# Single-residue changes in a minibinder against a glutaredoxin family protein

The target is a glutaredoxin family protein.

Target sequence: MGHIIFYTQPNCSLCDDAKLQISFAQEDINIKVTEVNIQQDDVLNELYCLSVPVLIDKDTGETIQEGNIDFVTIINFFESKYE

Starting binder sequence: SNPKDVARFNRLRLQMIAAVDEYLEKYGDEDDIGRRFMRGMKRGLERMRADKKGKRQLRQFRRMLKKFKHTEELIEYVDLLLEVLN

Co-folded model of the target and the binder:
């Protein structure tokens, strides 16, 4: 079972789209999502405010995708690990 | 996949991308969830290869497209692409 850390913030249209793209991927593969609002942590805000949305594989720390998120990339990322 | 099938797949893939753009122009404001699905699908089509992963993704596209209005032409493109990969 894959696990995504989803770094996001409010008032972010790309982040709203990313949330939907993740849900489209979940129609096809079993993945858990931990959503993290970067504005609640000064360190995270400094780190990601210009990068959100950011999807990280919790198990490996790898960046899955950032910015313009699409469900196809999410699916392909996890499929490459389970061939 | 032989080179002729790959070339035909890529031609149909590009035609489908253009059809998604036309769909978004004509219908994109009618359904926010549908519009965002179409954008995600387009990004996937732009990188799609004529292989097993592409075939799996086309089957998902077909299932999801049935949930949205005015998608008959896009479903036809999916079926043509799947046929090439058969």
């Amino acid at each position: 079972m894959g696990h995504i850390i989803f770094y996001t913030q409010p008032n972010c249209s790309l982040c709203d789209d990313a949330k939907l793209q993740i849900s489209f991927a979940q129609e096809d593969i079993n993945i858990k999502v931990t959503e993290v609002n970067i504005q609640q942590d000064d360190v995270l805000n400094e780190l990601y405010c210009l990068s959100v949305p950011v999807l990280i594989d919790k198990d490996t720390g790898e960046t899955i995708q950032e910015g313009n998120i699409d469900f196809v990339t999410i699916i392909n990322f996890f499929e490459s690990k389970y061939e | 996949s032989n080179p002729k099938d790959v070339a035909r797949f890529n031609r149909l893939r590009l035609q489908m991308i253009a059809a998604v753009d036309e769909y978004l122009e004509k219908y994109g404001d009618e359904d926010d969830i549908g519009r965002r699905f179409m954008r995600g699908m387009k990004r996937g089509l732009e990188r799609m290869r004529a292989d097993k992963k592409g075939k799996r993704q086309l089957r998902q596209f077909r299932r999801m497209l049935k949930k949205f209005k005015h998608t008959e032409e896009l479903i036809e493109y999916v079926d043509l692409l799947l046929e090439v990969l058969n």

All structures and binding effects described here come from computation, and none has been measured.

## Design 1: G44L

Entry for G44L. Predicted outcome: loss of affinity relative to the starting binder. Gly44, in the binder's second helix, only grazes the target's Val72. With leucine there, the complex cannot be modelled reliably. One possibility is that the helix passes too close to the target to fit a large side chain. The starting binder remains the parent sequence, on which the next change is made.

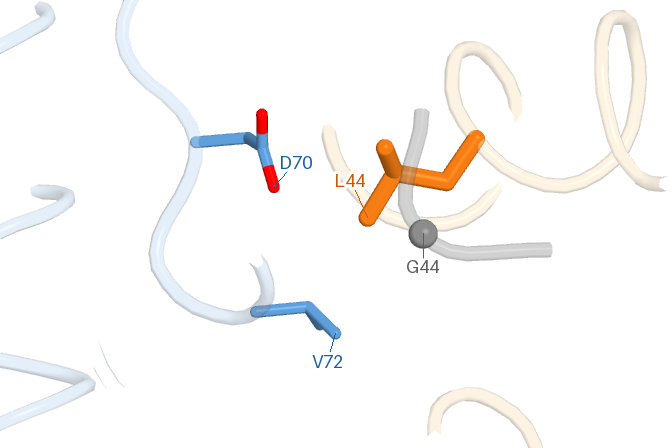
G44L near target Asp70 and Val72, with the old side chain in gray, the new one in orange and target residues in blue. The close-ups each come from a single predicted structure, whose polar contacts are dashed; a bond that most other predictions lack is treated as absent in the text.

## Design 2: G44N

As a result of G44N, predicted affinity toward the target is lost. Asparagine replaces the same glycine beside target Val72, and again no dependable binding geometry emerges. Since polar and nonpolar replacements both do worse, size is a likelier cause than polarity. Gly44 stays.

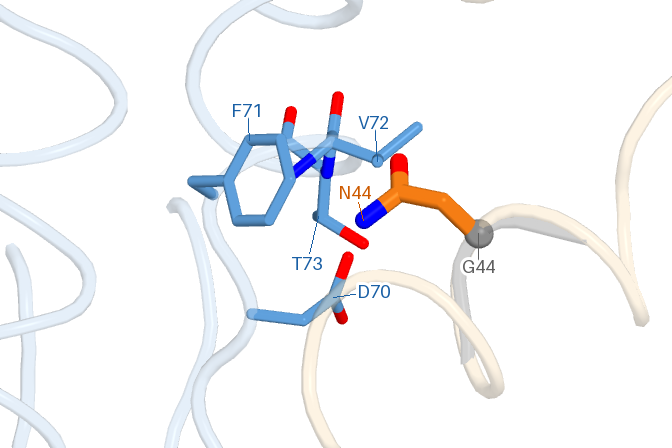
G44N laid onto the parent's pose, with target Asp70, Phe71, Val72 and Thr73.

## Design 3: F37I

Introduced into this binder, F37I is a predicted setback for binding. Phe37, in helix 2, rests against the target's Phe24 and Phe71, while the placement of the isoleucine variant is uncertain. Isoleucine is also hydrophobic, but its shorter, branched side chain may be a poor substitute for a flat ring among aromatic neighbors. Phe37 is retained.

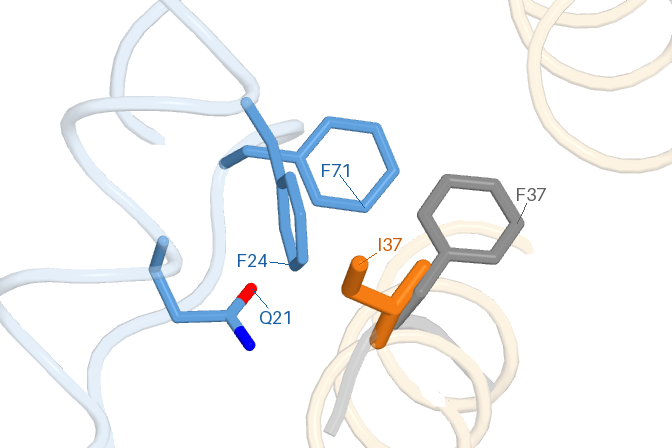
F37I superimposed on the parent's pose, with target Gln21, Phe24 and Phe71.

## Design 4: Q60R

The Q60R variant is assessed here, and its predicted binding is far stronger than that of the parent sequence. In helix 3, Gln60 hydrogen-bonds to the backbone of target Phe24 and lies against Asp28 and Phe71. Arg60 instead lies along the target's Asp28 and Ile75 and forms salt bridges with Asp28 and Glu79. Its length and positive charge appear well suited to this acidic patch.

Nearby, binder Lys53 comes to rest on target Asn76. Binder Arg56 gives up its salt bridge to Asp28 and its packing against Glu79, and binder Met64 loses contact with Glu27. Q60R is carried forward.

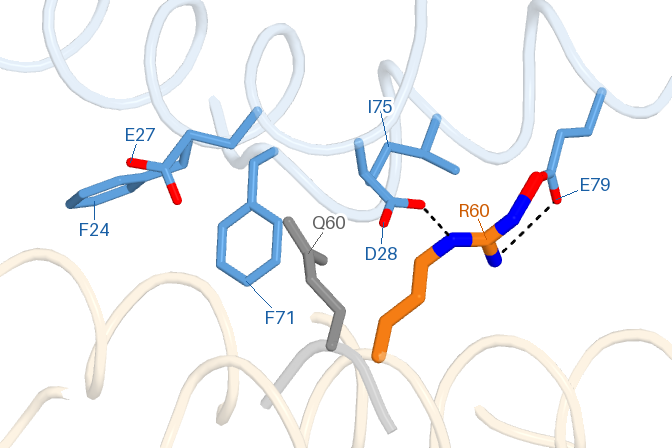
Q60R among target Phe24, Glu27, Asp28, Phe71, Ile75 and Glu79.

## Design 5: Q57N

Q57N is predicted to make the binder far more potent at binding than the parent sequence. Gln57, in helix 3, touches target Val72 and hydrogen-bonds to Asn76. Asn57, one methylene shorter, keeps the hydrogen bond without the Val72 contact, and binder Met41 now reaches target Phe71. The shorter amide may let the helices settle more snugly on the target. Q57N joins Q60R in the parent sequence.

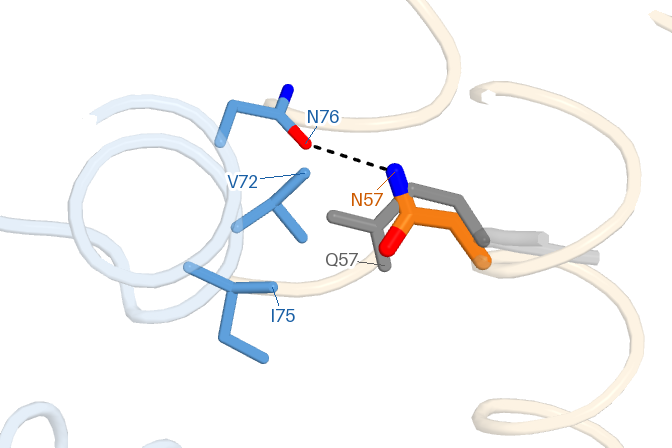
Q57N beside target Val72, Ile75 and Asn76.

## Design 6: R43K

Entry for R43K. Predicted outcome: essentially no change in affinity. Arginine and lysine at this helix 2 position both lie against the target's Asp70. Either long, positively charged side chain seems adequate beside that acidic loop residue. The parent sequence keeps Arg43.

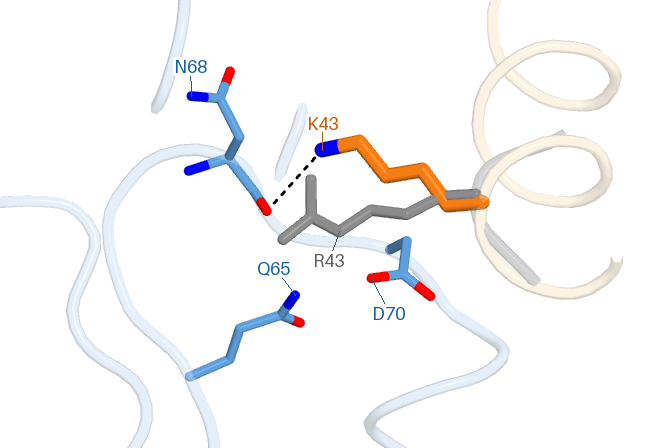
R43K with target Gln65, Asn68 and Asp70.

## Design 7: R39Q

As a result of R39Q, computed affinity is neither appreciably gained nor lost. Although position 39 belongs to helix 2, neither arginine nor glutamine makes a lasting contact with the target from there, which probably explains why removing the charge matters little. The change is not kept.

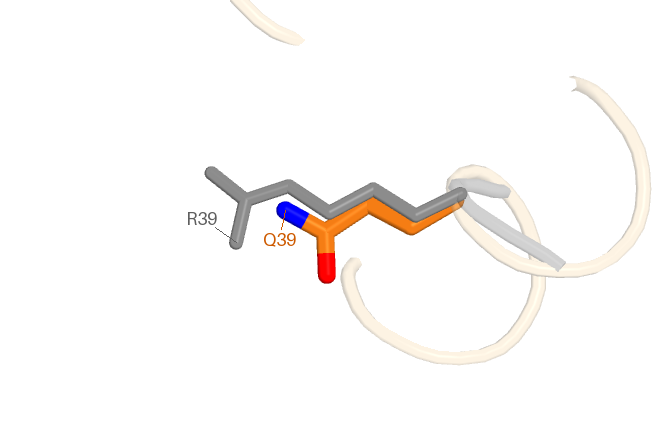
R39Q, with no target residue near enough to be drawn.

## Design 8: R36H

Introduced into this binder, R36H is a predicted improvement for binding. Arg36, in helix 2, forms a salt bridge with target Asp17, touches Leu20 and hydrogen-bonds through its own backbone to Gln21. His36 preserves the Leu20 and Gln21 contacts, and trades the salt bridge for a hydrogen bond and packing against Asp17. A compact ring may fit here better than a flexible charged chain. R36H enters the parent sequence alongside Q57N and Q60R.

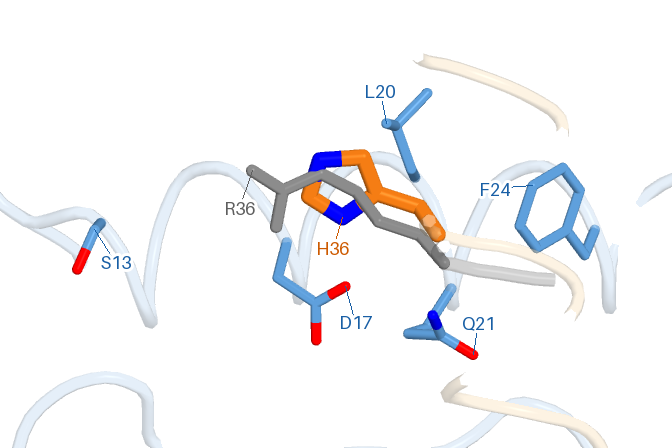
R36H with target Ser13, Asp17, Leu20, Gln21 and Phe24.

## Design 9: G40S

For the G40S variant, modelled binding is far weaker than that of the parent sequence. Gly40, in helix 2, just brushes the target's Gln21, Asp70, Phe71 and Val72. Ser40 hydrogen-bonds to Gln21 and presses against Asp70 and Phe71.

However, binder Met41 loses its hold on Phe71. Binder Arg43 gains a salt bridge to target Asp70, but loses its salt bridge to Asp17 and its hydrogen bond to the Ile69 backbone. Even a small side chain seems to act as a wedge here, disturbing its neighbors. Gly40 stays.

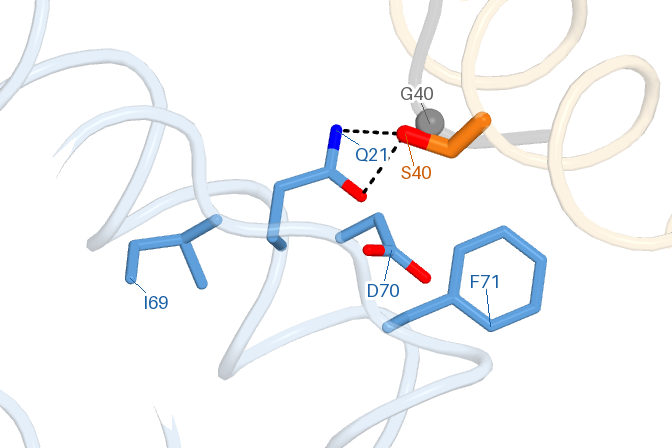
G40S facing target Gln21, Ile69, Asp70 and Phe71.

## Design 10: F37V

F37V is expected to leave the binder less potent at binding than the parent sequence. Phe37 spans the target's Phe24 and Phe71, whereas Val37 reaches only Phe24. Binder Ile33 picks up a contact with target Leu20, apparently too little to compensate. Together with F37I, this suggests that the site needs the reach of the aromatic ring, and Phe37 is kept.

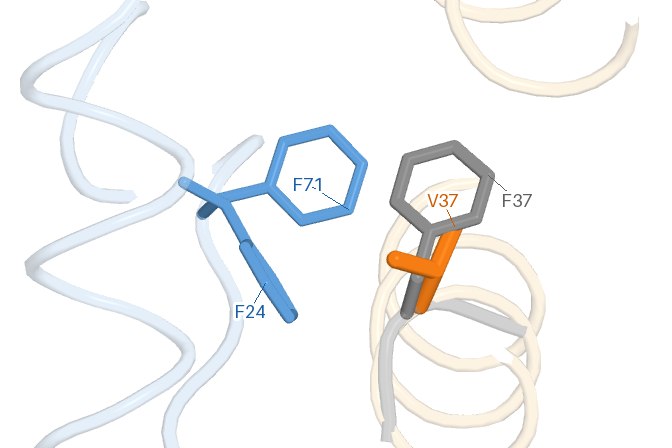
F37V next to target Phe24 and Phe71.

## Design 11: F61Q

Entry for F61Q. Predicted outcome: loss of affinity. From helix 3, Phe61 covers the target's Phe71 and Val72, which Gln61 hardly reaches. A narrower, polar side chain probably buries this hydrophobic patch less well. The parent sequence is unchanged.

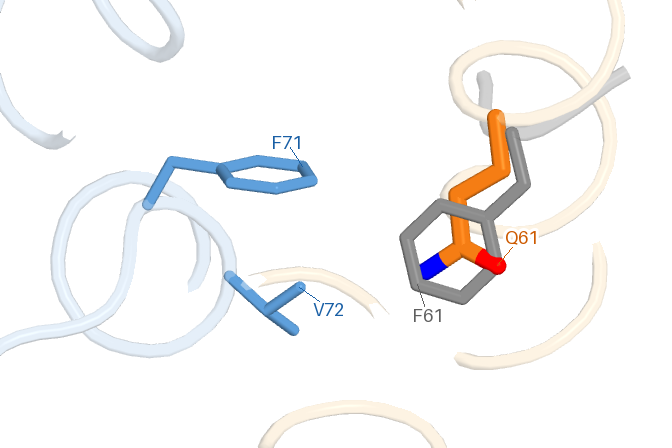
F61Q beside target Phe71 and Val72.

## Design 12: N57F

As a result of N57F, a great deal of predicted affinity is lost. Phe57 lies against the target's Val72, Ile75 and Asn76, but cannot make the hydrogen bond that Asn57 forms with Asn76. Binder Met41 and Met64 both lose contact with target Phe71. The ring may prop the interface open, a reading consistent with asparagine also outperforming the longer glutamine. Asn57 stays.

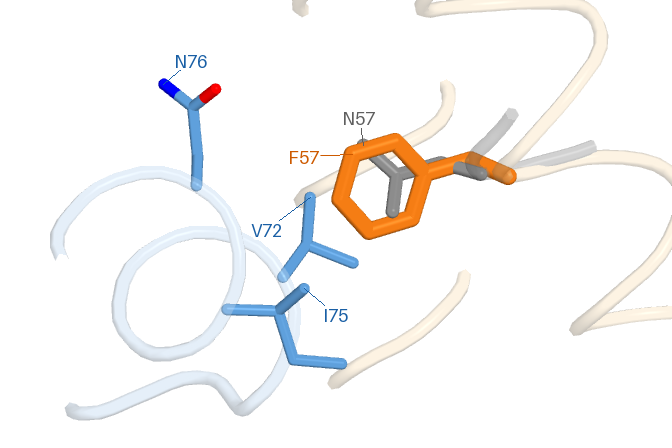
N57F with target Val72, Ile75 and Asn76.

## Design 13: G40R

Introduced into this binder, G40R is a large setback for predicted binding. Where glycine skims target Gln21 and the stretch from Asp70 to Val72, arginine yields no trustworthy model of the complex. Pairing with Asp70 might look attractive, but a site that seems too tight for serine is unlikely to hold arginine. The change is dropped.

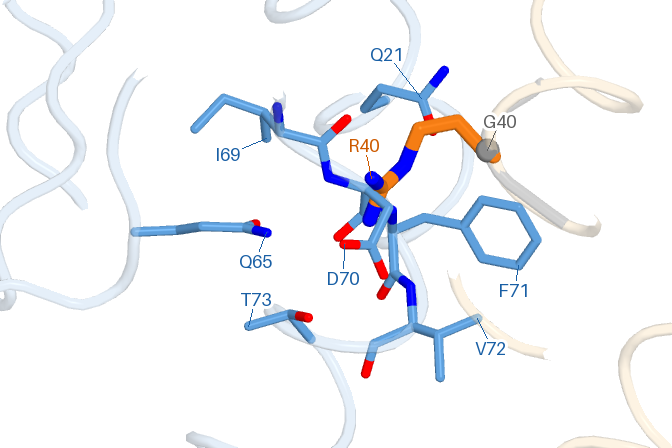
G40R laid onto the parent's pose, with target Gln21, Gln65, Ile69, Asp70, Phe71, Val72 and Thr73.

## Design 14: G40T

The G40T variant is assessed next, and its computed binding is far weaker than that of the parent sequence. Its position on the target is uncertain, so no new contacts can be compared with the glancing ones of Gly40. Threonine branches close to the backbone, and crowding would account for this result as it would for serine and arginine. Gly40 is retained.

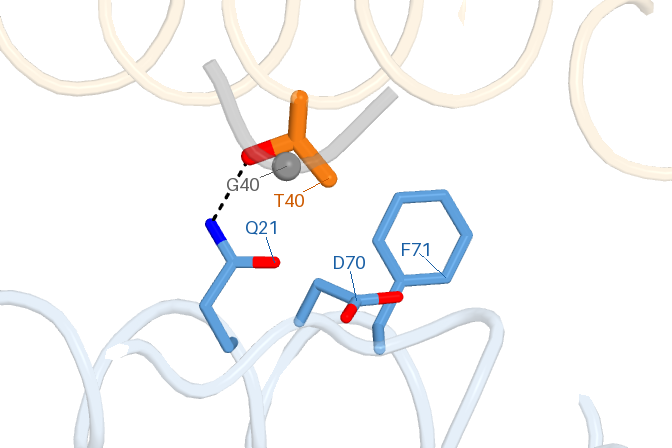
G40T near target Gln21, Asp70 and Phe71.

## Design 15: K53E

K53E is predicted to leave the binder about as potent at binding as the parent sequence. Lys53, in helix 3, rests on target Asn76, and Glu53 keeps that contact while adding a hydrogen bond to it. The contacts alone do not explain why the added bond brings no clear gain. Lys53 stays.

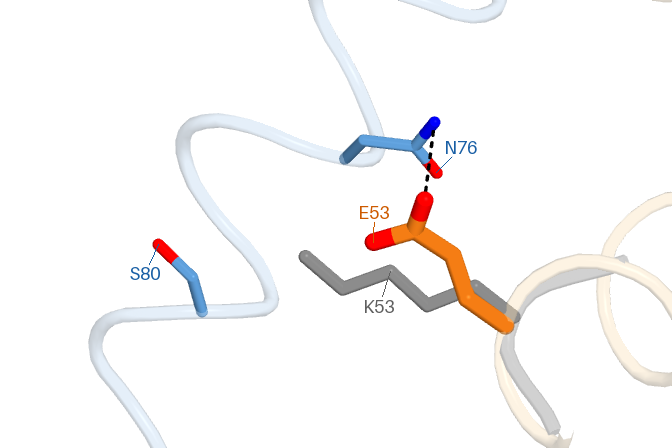
K53E beside target Asn76 and Ser80.

## Design 16: R63F

Entry for R63F. Predicted outcome: loss of affinity. Arg63, in helix 3, forms a salt bridge with the target's Asp28. Phe63 finds no stable partner on the target, and binder Met64 also comes away from Phe71. A nonpolar ring presumably has little to offer this acidic edge. Arg63 is kept.

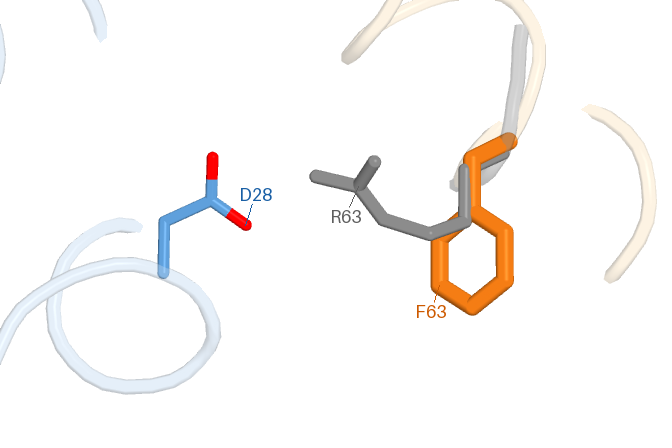
R63F with target Asp28.

## The best design and what the target favors

The best design combines R36H, Q57N and Q60R. It is predicted to bind far better than the starting binder, and its interface is modelled with confidence.

Final binder sequence: SNPKDVARFNRLRLQMIAAVDEYLEKYGDEDDIGRHFMRGMKRGLERMRADKKGKRNLRRFRRMLKKFKHTEELIEYVDLLLEVLN

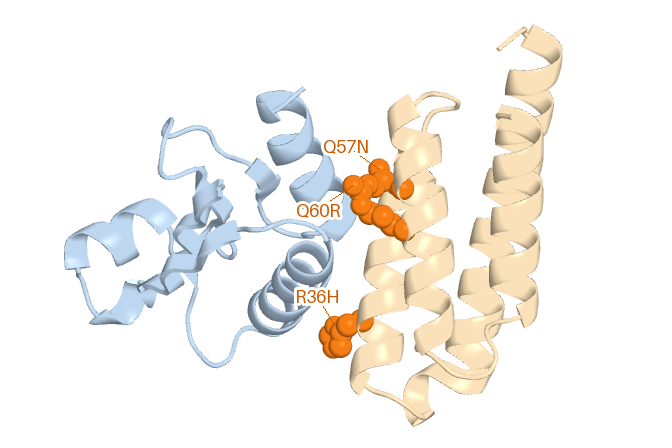
The whole final complex, with the target in pale blue, the binder in pale orange and the side chains that differ from the start as orange spheres.

The predictions favor a hydrophobic center, built from binder helices 2 and 3, over the target's Phe24, Phe71 and Val72. Binder Phe37 and Phe61 supply aromatic rings, supported by Ile33, Met41 and Met64. Smaller aliphatic residues at 37 and glutamine at 61 are disfavored.

Around that center, the predictions favor long, positively charged side chains facing the target's acids, especially binder Arg60 toward Asp28 and Glu79, and Arg63 toward Asp28. Binder Arg43, Arg47, Arg56 and Lys67 also form salt bridges, though of these only Arg43 is varied, with lysine doing about as well. Compact polar residues are preferred at binder position 36, where histidine meets target Asp17, and at 57, where asparagine meets target Asn76. The changes tried at 39 and 53 make little difference.

Above all, the predictions argue against added bulk where the binder approaches the target closely: they favor glycine at 40 and 44 and a short amide at 57. Ser40 and Phe57 both gain contacts of their own, yet contacts elsewhere are lost and predicted binding falls sharply.